Student: A tyrosine on one of the target's helices stands out at this site, with alanines nearby and an aliphatic patch beyond. I want to see how a 66-residue helical minibinder fits around it.

The target is a GCN5-related N-acetyltransferase from Eubacteriales: MVELRPVDKNNIDDVLTLEVHEYQKSYVSTVAESLAQAYAYNDNAYPFAVYSGDEIVGFIMMGYYEVKQYYTLWKFLIDKDHQRRGYGRQALALGIKFLKDRFDVDSVYTGVVPGNAVANRLYRSVGFVPTGLIELGMEEMRLVLSQEGQ

The binder starts as: MSQRERERELFKEFIRELFDIHAEAAERGEPADKEELAELVRKFIERAEDPENRELLEKVLKRVQQ

Backbone model:
């Protein structure tokens, strides 16, 4: 079981230790870059540290994309030493729930870099489907949310 | 150390200092000082080597000055 915690002064040093495998770095922004973006777009970014008990395992940032007027999974990574343990799926579910609970959204969007098969497979497995658009070098995907908890 | 690695470390340093400024101000019951924040961001703009990273820091600077 994982939980999402706000990024703050008490966990920032741990958050900054997170990294993906070398071959994944072309698909994923660093946490520090993501937090700078969160600061620049303060009202539109929602960054979280992902914890399993007292151990930090990942980072997830939800967002609002003003250009298209929709809510997104904006940044997402699981630390290289904690991958393939189900933490990614659990964190993603909590981030989507955050958006549904906070903003009552009907859909969540994300982008996936072409070639990032691991992320594509994960997103499809939770119900994201391609929209057919490619924007800023990323394939746009959409998750339609059910009101009955399905 | 490669440019990419230097830039990653640069952003970690920036974020730590940014959090420190906010944390210290909060301990005094005050909002973070806008000029102190702007000076921090300008310091890191000058150090950035990657144009995309510099552009991001410029956006941060604009936000601080609002």
């Amino acid at each position: 079981m994982v939980e999402l915690r706000p990024v703050d002064k008490n966990n920032i040093d741990d958050v900054l230790t997170l990294e993906v495998h070398e071959y994944q770095k072309s698909y994923v922004s660093t946490v520090a870059e993501s937090l700078a973006q969160a600061y620049a777009y303060n009202d539109n970014a929602y960054p979280f540290a992902v914890y399993s008990g007292d151990e930090i395992v990942g980072f997830i940032m939800m967002g609002y994309y003003e250009v298209k007027q929709y809510y997104t999974l904006w940044k997402f990574l699981i630390d290289k030493d904690h991958q393939r343990r189900g933490y990614g799926r659990q964190a993603l579910a909590l981030g989507i729930k955050f958006l549904k609970d906070r903003f009552d959204v009907d859909s969540v969007y994300t982008g996936v870099v072409p070639g990032n098969a691991v992320a594509n497979r994960l997103y499809r497995s939770v119900g994201f489907v391609p929209t057919g658009l490619i924007e800023l070098g990323m394939e746009e995907m959409r998750l339609v949310l059910s009101q009955e908890g399905q | 150390m490669s440019q990419r690695e230097r830039e990653r470390e640069l952003f970690k340093e920036f974020i730590r200092e940014l959090f420190d400024i906010h944390a210290e101000a909060a301990e005094r019951g005050e909002p973070a000082d806008k000029e102190e924040l702007a000076e921090l961001v300008r310091k890191f703009i000058e150090r950035a080597e990657d144009p995309e990273n510099r552009e991001l820091l410029e956006k941060v600077l604009k936000r601080v000055q609002q």

Tutor: That is the target's Tyr39, approached by binder helices 1 and 3. Every structure and outcome here is computed, not measured. Each step makes substitutions in the binder and is compared with the parent sequence, the best design so far.

Student: What about phenylalanine 19 to valine, with glutamate 27 to tyrosine?

Tutor: Both are in helix 1. Phe19 covers the target's Val7, Asp8 and Ile12, while Glu27 has no lasting partner. The predicted effect is strongly negative. Val19 meets target Lys9 and Ile12 but loses Val7 and Asp8, and Tyr27 finds nothing. Valine is probably too short to replace the ring.

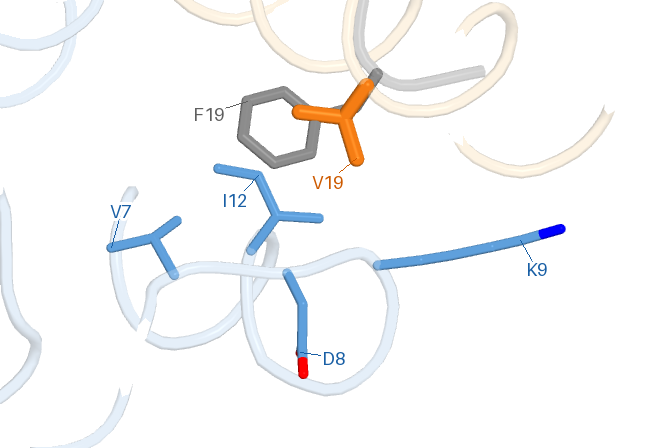
Phenylalanine 19 to valine near target Val7, Asp8, Lys9 and Ile12, with the old side chain gray, the new one orange and target residues blue. Here and below, any dashes link polar atoms that lie close in one sampled model; the description keeps to bonds found in a majority of the models.

Student: And arginine 4 to tyrosine, phenylalanine 11 to arginine, glutamate 27 to tyrosine and lysine 59 to tyrosine?

Tutor: Phe11 lies against target Ala32, Glu33 and Ala36, and Lys59, in helix 3, hydrogen-bonds to target Tyr41. Arg4 and Glu27 are free. The variant ranks far worse, and its position on the target is uncertain. Putting a charge over the alanines is one plausible cause.

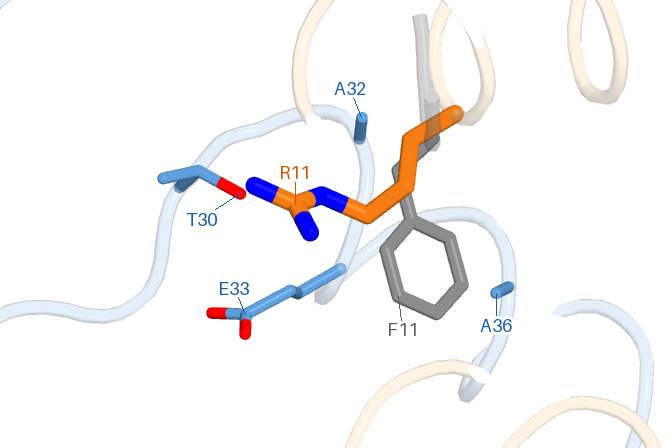
Phenylalanine 11 to arginine, beside target Thr30, Ala32, Glu33 and Ala36.

Student: Arginine 16 to valine and leucine 18 to glutamine?

Tutor: Arg16 forms a salt bridge with target Asp13 and leans on target Leu16; Leu18 touches target Tyr39. The modelled interface deteriorates sharply, leaving no reliable placement. Losing either the charge pair or the nonpolar contact could be responsible.

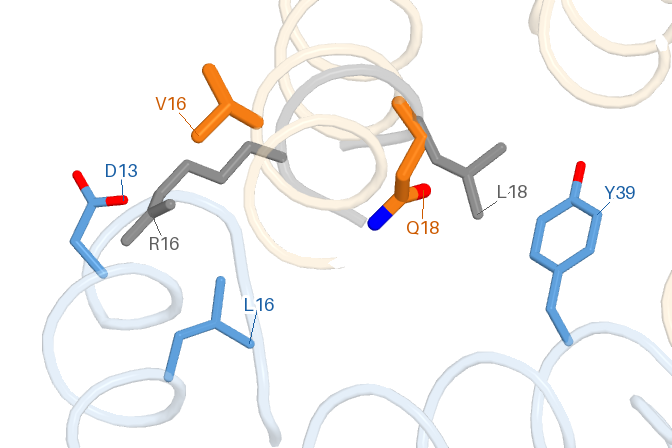
Arginine 16 to valine and leucine 18 to glutamine, laid onto the parent's pose near target Asp13, Leu16 and Tyr39.

Student: Consider arginine 4 to lysine, isoleucine 15 to glutamate, alanine 23 to methionine and valine 64 to phenylalanine.

Tutor: Ile15 nestles among target Ile12, Leu16, Ala32, Leu35 and Ala36. Ala23 touches target Lys9, Val64 touches target Tyr39, and Arg4 is unengaged. This set is predicted to destabilize the complex greatly, and no clear arrangement emerges. A carboxylate in that hydrophobic patch is the leading suspect, though untested alone.

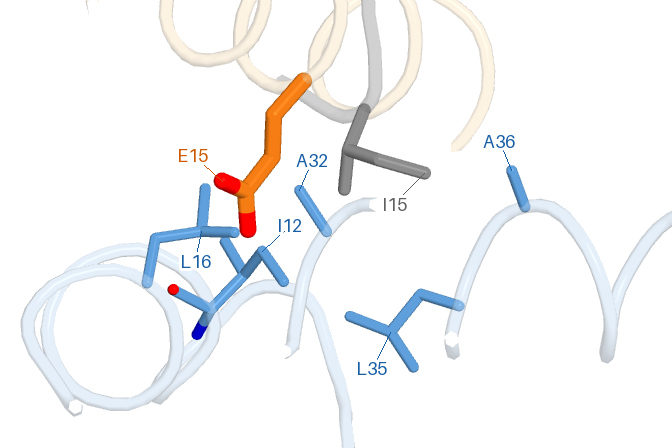
Isoleucine 15 to glutamate, laid onto the parent's pose among target Ile12, Leu16, Ala32, Leu35 and Ala36.

Student: How about phenylalanine 19 to tyrosine and leucine 56 to valine?

Tutor: Phe19 covers target Val7, Asp8 and Ile12, and Leu56, in helix 3, meets target Ala36 and Gln37. The ranking is essentially unchanged, so the parent stays. Both new residues keep the same partners, presumably because one remains aromatic and the other aliphatic.

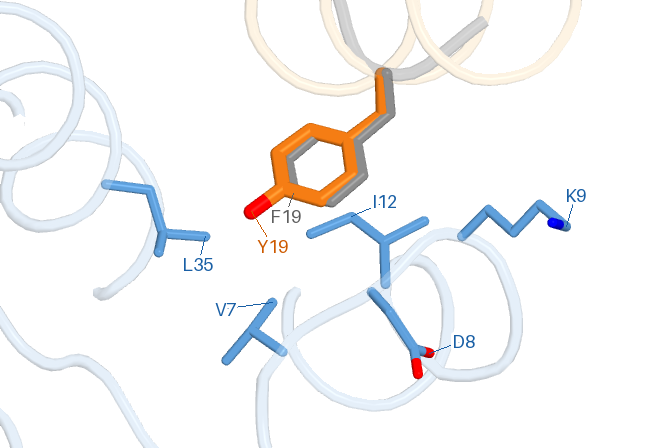
Phenylalanine 19 to tyrosine, near target Val7, Asp8, Lys9, Ile12 and Leu35.

Student: Isoleucine 15 to methionine, glutamate 27 to aspartate, valine 60 to methionine and arginine 63 to glutamine?

Tutor: Ile15 fills the hydrophobic patch and Glu27 is free. Val60 touches target Tyr39 and Ala40, while Arg63 touches Ala40 and pairs with target Asp43. The predicted effect is heavily negative, with the docking unresolved. The longer methionines may not fit where branched side chains did.

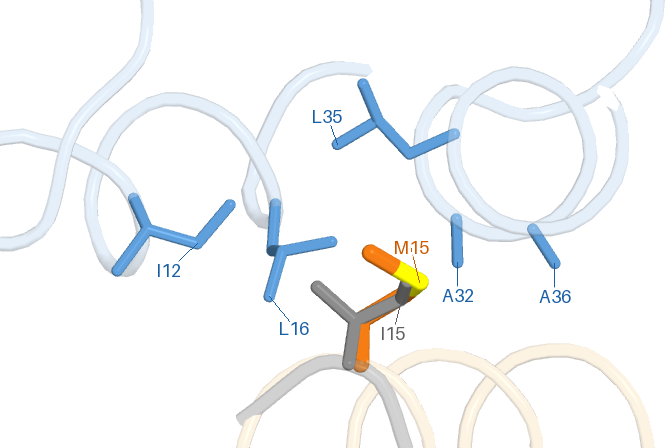
Isoleucine 15 to methionine, among target Ile12, Leu16, Ala32, Leu35 and Ala36.

Student: What of phenylalanine 19 to tyrosine with glutamate 27 to aspartate?

Tutor: Phe19 rests on target Val7, Asp8 and Ile12, and Glu27 lacks a partner. The modelled interface improves, and this becomes the parent sequence. Tyr19 keeps those contacts, while Asp27 gains a salt bridge to target Lys9. That pairing is a likely contributor, although neither substitution appears alone.

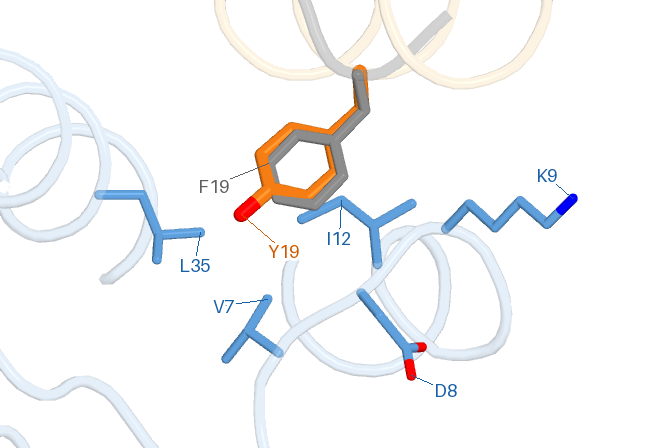
Phenylalanine 19 to tyrosine, beside target Val7, Asp8, Lys9, Ile12 and Leu35.

Student: Take lysine 12 to histidine, isoleucine 15 to glutamine, arginine 16 to histidine and lysine 59 to isoleucine.

Tutor: Lys12 only grazes target Leu16, Glu19 and Ala32. Ile15 occupies the patch, Arg16 pairs with target Asp13, and Lys59 hydrogen-bonds to target Tyr41. The design ranks much worse and cannot be placed with confidence. A polar amide probably suits the patch poorly, and the other changes may add to the cost.

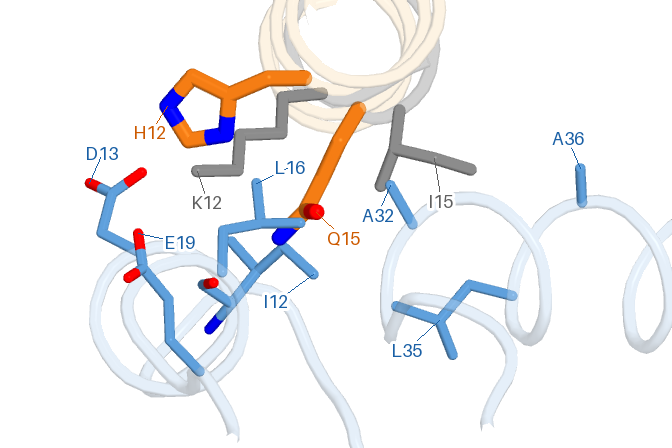
Isoleucine 15 to glutamine and lysine 12 to histidine, laid onto the parent's pose near target Ile12, Asp13, Leu16, Glu19, Ala32, Leu35 and Ala36.

Student: Arginine 8 to lysine and leucine 18 to tryptophan?

Tutor: Arg8 touches target Thr30, close to the like charge of target Lys25, and Leu18 meets target Tyr39. The pair is predicted to destabilize the complex severely. Lys8 and Trp18 keep those neighbors, but binder His22 loses Tyr39, hydrogen bond included. Binder Ile15 leaves target Ala36 and contacts Tyr39, and binder Tyr19 now hydrogen-bonds to that tyrosine. The bulky indole may force this rearrangement.

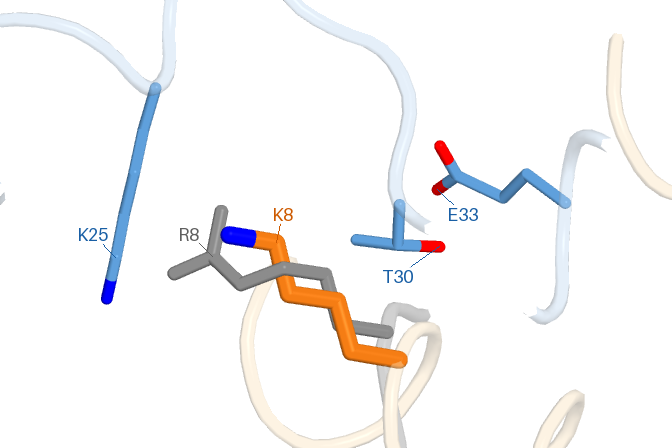
Arginine 8 to lysine, near target Lys25, Thr30 and Glu33.

Student: And arginine 8 to valine with isoleucine 15 to serine?

Tutor: Arg8 lies on target Thr30, and Ile15 spans the hydrophobic patch. The modelled interface deteriorates badly. Val8 hardly reaches Thr30 and Ser15 keeps only target Leu16, though binder Lys12 now touches Leu16 and hydrogen-bonds to its backbone. Serine likely leaves the patch underfilled.

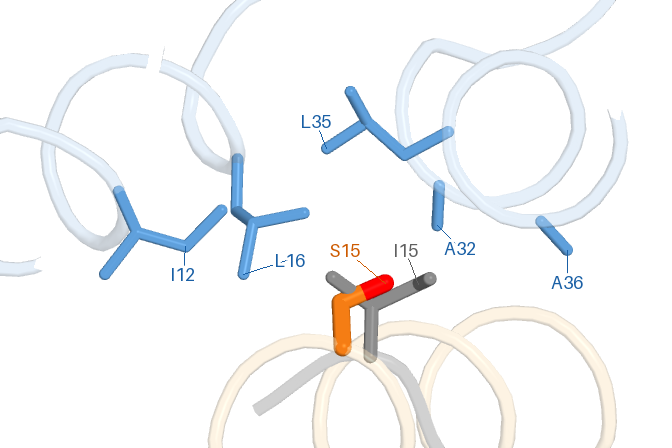
Isoleucine 15 to serine, among target Ile12, Leu16, Ala32, Leu35 and Ala36.

Student: Tyrosine 19 to asparagine and valine 60 to tryptophan?

Tutor: Tyr19 covers target Val7, Asp8 and Ile12; Val60 sits against target Tyr39 and Ala40. The predicted effect is very negative, with no dependable binding position. Asparagine gives up the ring, and tryptophan may crowd a spot that accommodates valine.

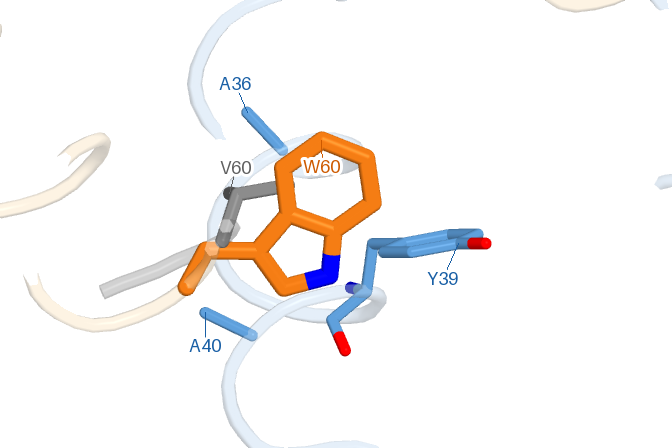
Valine 60 to tryptophan, laid onto the parent's pose near target Ala36, Tyr39 and Ala40.

Student: Suppose we have arginine 16 to asparagine, leucine 37 to lysine, leucine 56 to glutamine and arginine 63 to leucine.

Tutor: Arg16 pairs with target Asp13, and Leu37, in helix 2, brushes target Tyr39. Leu56 meets target Ala36 and Gln37, and Arg63 now touches just target Ala40. This ranks far worse, and the binder's placement is doubtful. Making both leucines polar could weaken the packing of the interface or of the binder itself.

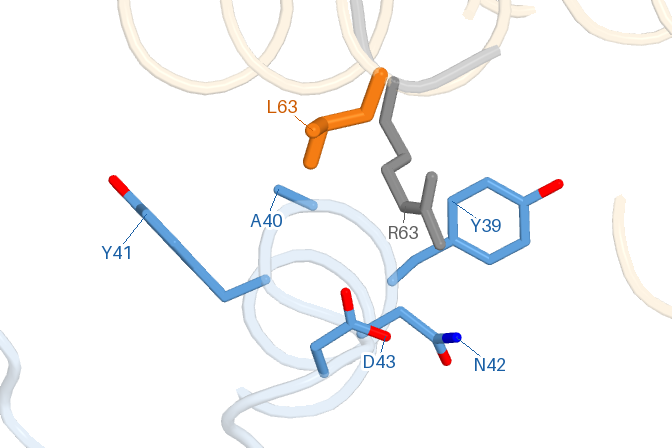
Arginine 63 to leucine, laid onto the parent's pose beside target Tyr39, Ala40, Tyr41, Asn42 and Asp43.

Student: Histidine 22 to tyrosine and valine 64 to leucine?

Tutor: Both touch target Tyr39, and His22 also hydrogen-bonds to it. Together they are predicted to destabilize the complex substantially. Tyr22 keeps contact but not the hydrogen bond, and Leu64 disengages. Binder Tyr19 picks up Tyr39, while binder Phe11 loses target Ala32. The fit around Tyr39 seems to depend on exact side-chain shape.

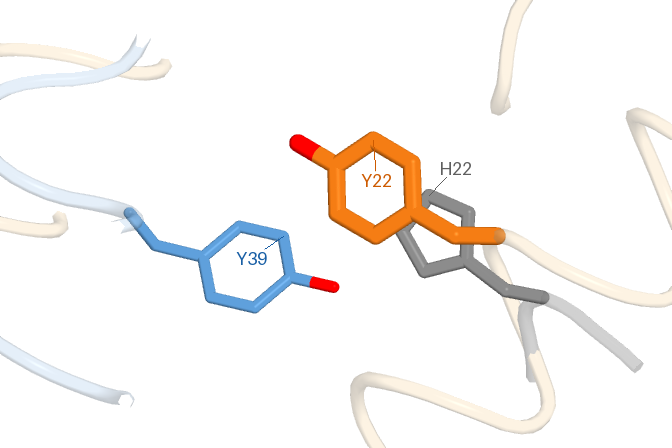
Histidine 22 to tyrosine, next to target Tyr39.

Student: What about arginine 16 to lysine, tyrosine 19 to histidine, lysine 59 to arginine and arginine 63 to leucine?

Tutor: On the target, Arg16 engages Asp13 and Leu16, Tyr19 covers Val7, Asp8 and Ile12, Lys59 bonds to Tyr41, and Arg63 touches Ala40. The modelled interface deteriorates steeply and gives no trustworthy contacts to explain why. Perhaps histidine is too small and polar for position 19.

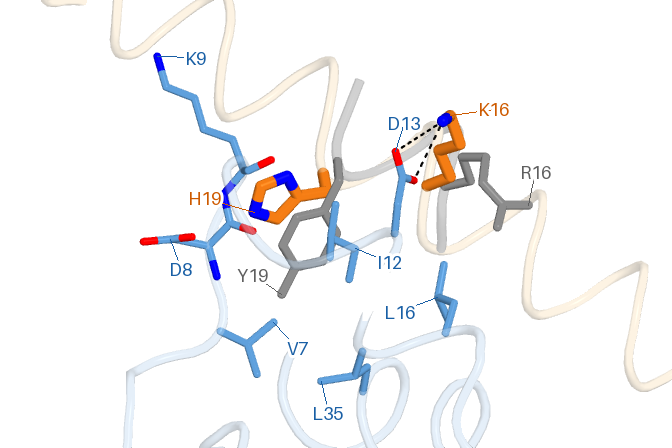
Tyrosine 19 to histidine and arginine 16 to lysine, near target Val7, Asp8, Lys9, Ile12, Asp13, Leu16 and Leu35.

Student: Arginine 8 to glutamine, leucine 18 to valine, alanine 23 to aspartate and valine 64 to alanine?

Tutor: Arg8 touches target Thr30, Ala23 touches target Lys9, and Leu18 and Val64 flank target Tyr39. The predicted effect is markedly negative. Gln8 loses contact, and Val18 still meets Tyr39 but Ala64 only skims it. Asp23 forms a salt bridge with Lys9 while Asp27 loses its own, so the new pairing probably offers little to offset the thinner packing.

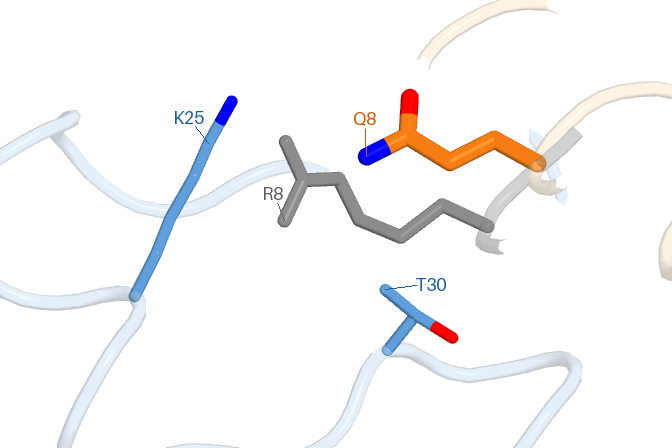
Arginine 8 to glutamine, near target Lys25 and Thr30.

Student: And glutamate 36 to alanine, lysine 43 to glutamate, lysine 59 to alanine and arginine 63 to glutamine?

Tutor: Binder Glu36 and Lys43, in helix 2, have no regular target partners. Lys59 lies against target Tyr41 and hydrogen-bonds to it, and Arg63 touches target Ala40. The variant ranks better, and all four substitutions enter the parent sequence. Ala59 only grazes Ala40 and Tyr41, Gln63 contacts target Tyr39 as well as Ala40, and the helix 2 positions stay unengaged. The added Tyr39 contact or the reduced positive charge may help, but credit cannot be assigned.

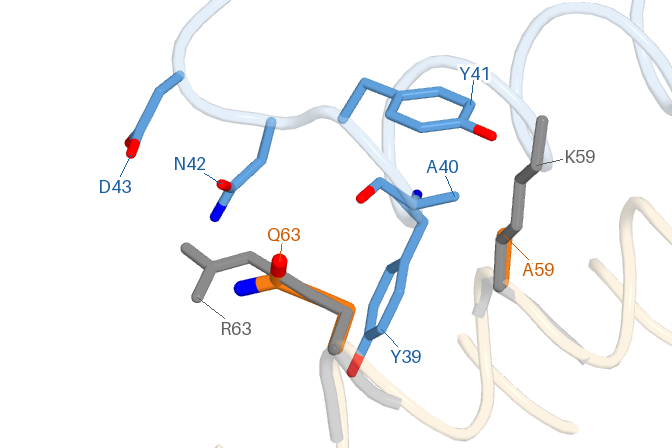
Arginine 63 to glutamine and lysine 59 to alanine, beside target Tyr39, Ala40, Tyr41, Asn42 and Asp43.

Student: How about arginine 8 to phenylalanine, isoleucine 15 to valine, leucine 18 to histidine and tyrosine 19 to phenylalanine?

Tutor: Arg8 touches target Lys25 and Thr30, Ile15 fills the patch, Leu18 meets target Tyr39, and Tyr19 covers target Val7, Asp8 and Ile12. The set is predicted to destabilize the complex strongly, with no settled orientation. Phenylalanine held position 19 at the start, so suspicion falls on the others, such as the smaller Val15 or the polar His18.

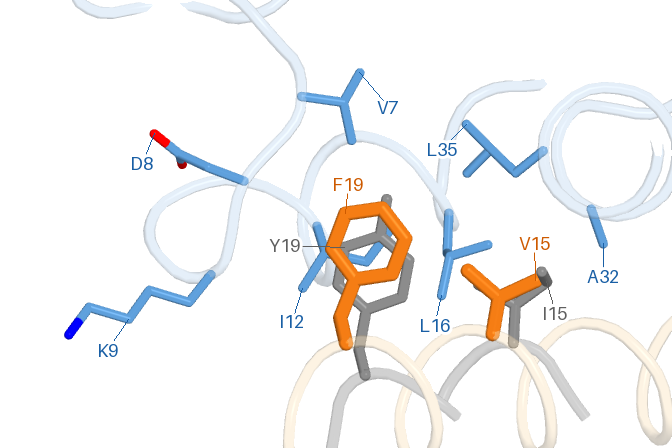
Isoleucine 15 to valine and tyrosine 19 to phenylalanine, near target Val7, Asp8, Lys9, Ile12, Leu16, Ala32 and Leu35.

Student: Which design is best overall?

Tutor: The one carrying Tyr19, Asp27, Ala36, Glu43, Ala59 and Gln63. It ranks far better than the start, and its predicted interface is confident.

Its sequence is: MSQRERERELFKEFIRELYDIHAEAADRGEPADKEALAELVREFIERAEDPENRELLEAVLKQVQQ

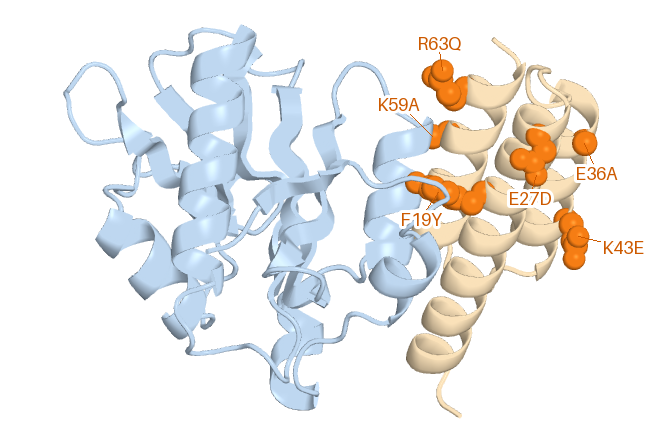
The final complex, with the target pale blue, the binder pale orange and side chains that differ from the start as orange spheres.

Student: So what does this target want from a binder?

Tutor: The predictions favor a closely fitted, mostly hydrophobic face. Binder Ile15 fills the patch formed by target Ile12, Leu16, Ala32, Leu35 and Ala36, with Phe11 alongside and a tyrosine or phenylalanine at 19 over target Val7, Asp8 and Ile12. Around target Tyr39, they favor modest aliphatic side chains at 18, 60 and 64, a hydrogen-bonding His22, and Gln63. At the edges, Asp27 pairs with target Lys9, position 56 appears to accept leucine or valine, and the hydrogen bond to target Tyr41 seems dispensable.

Because the substitutions come in groups, the cautions are inferences. Every variant that replaces Ile15, Leu18, Arg8 or Arg16 ranks far worse, so those are best kept. Avoid polar or charged groups in the hydrophobic patch, small side chains at 19, and extra bulk around the target's Tyr39.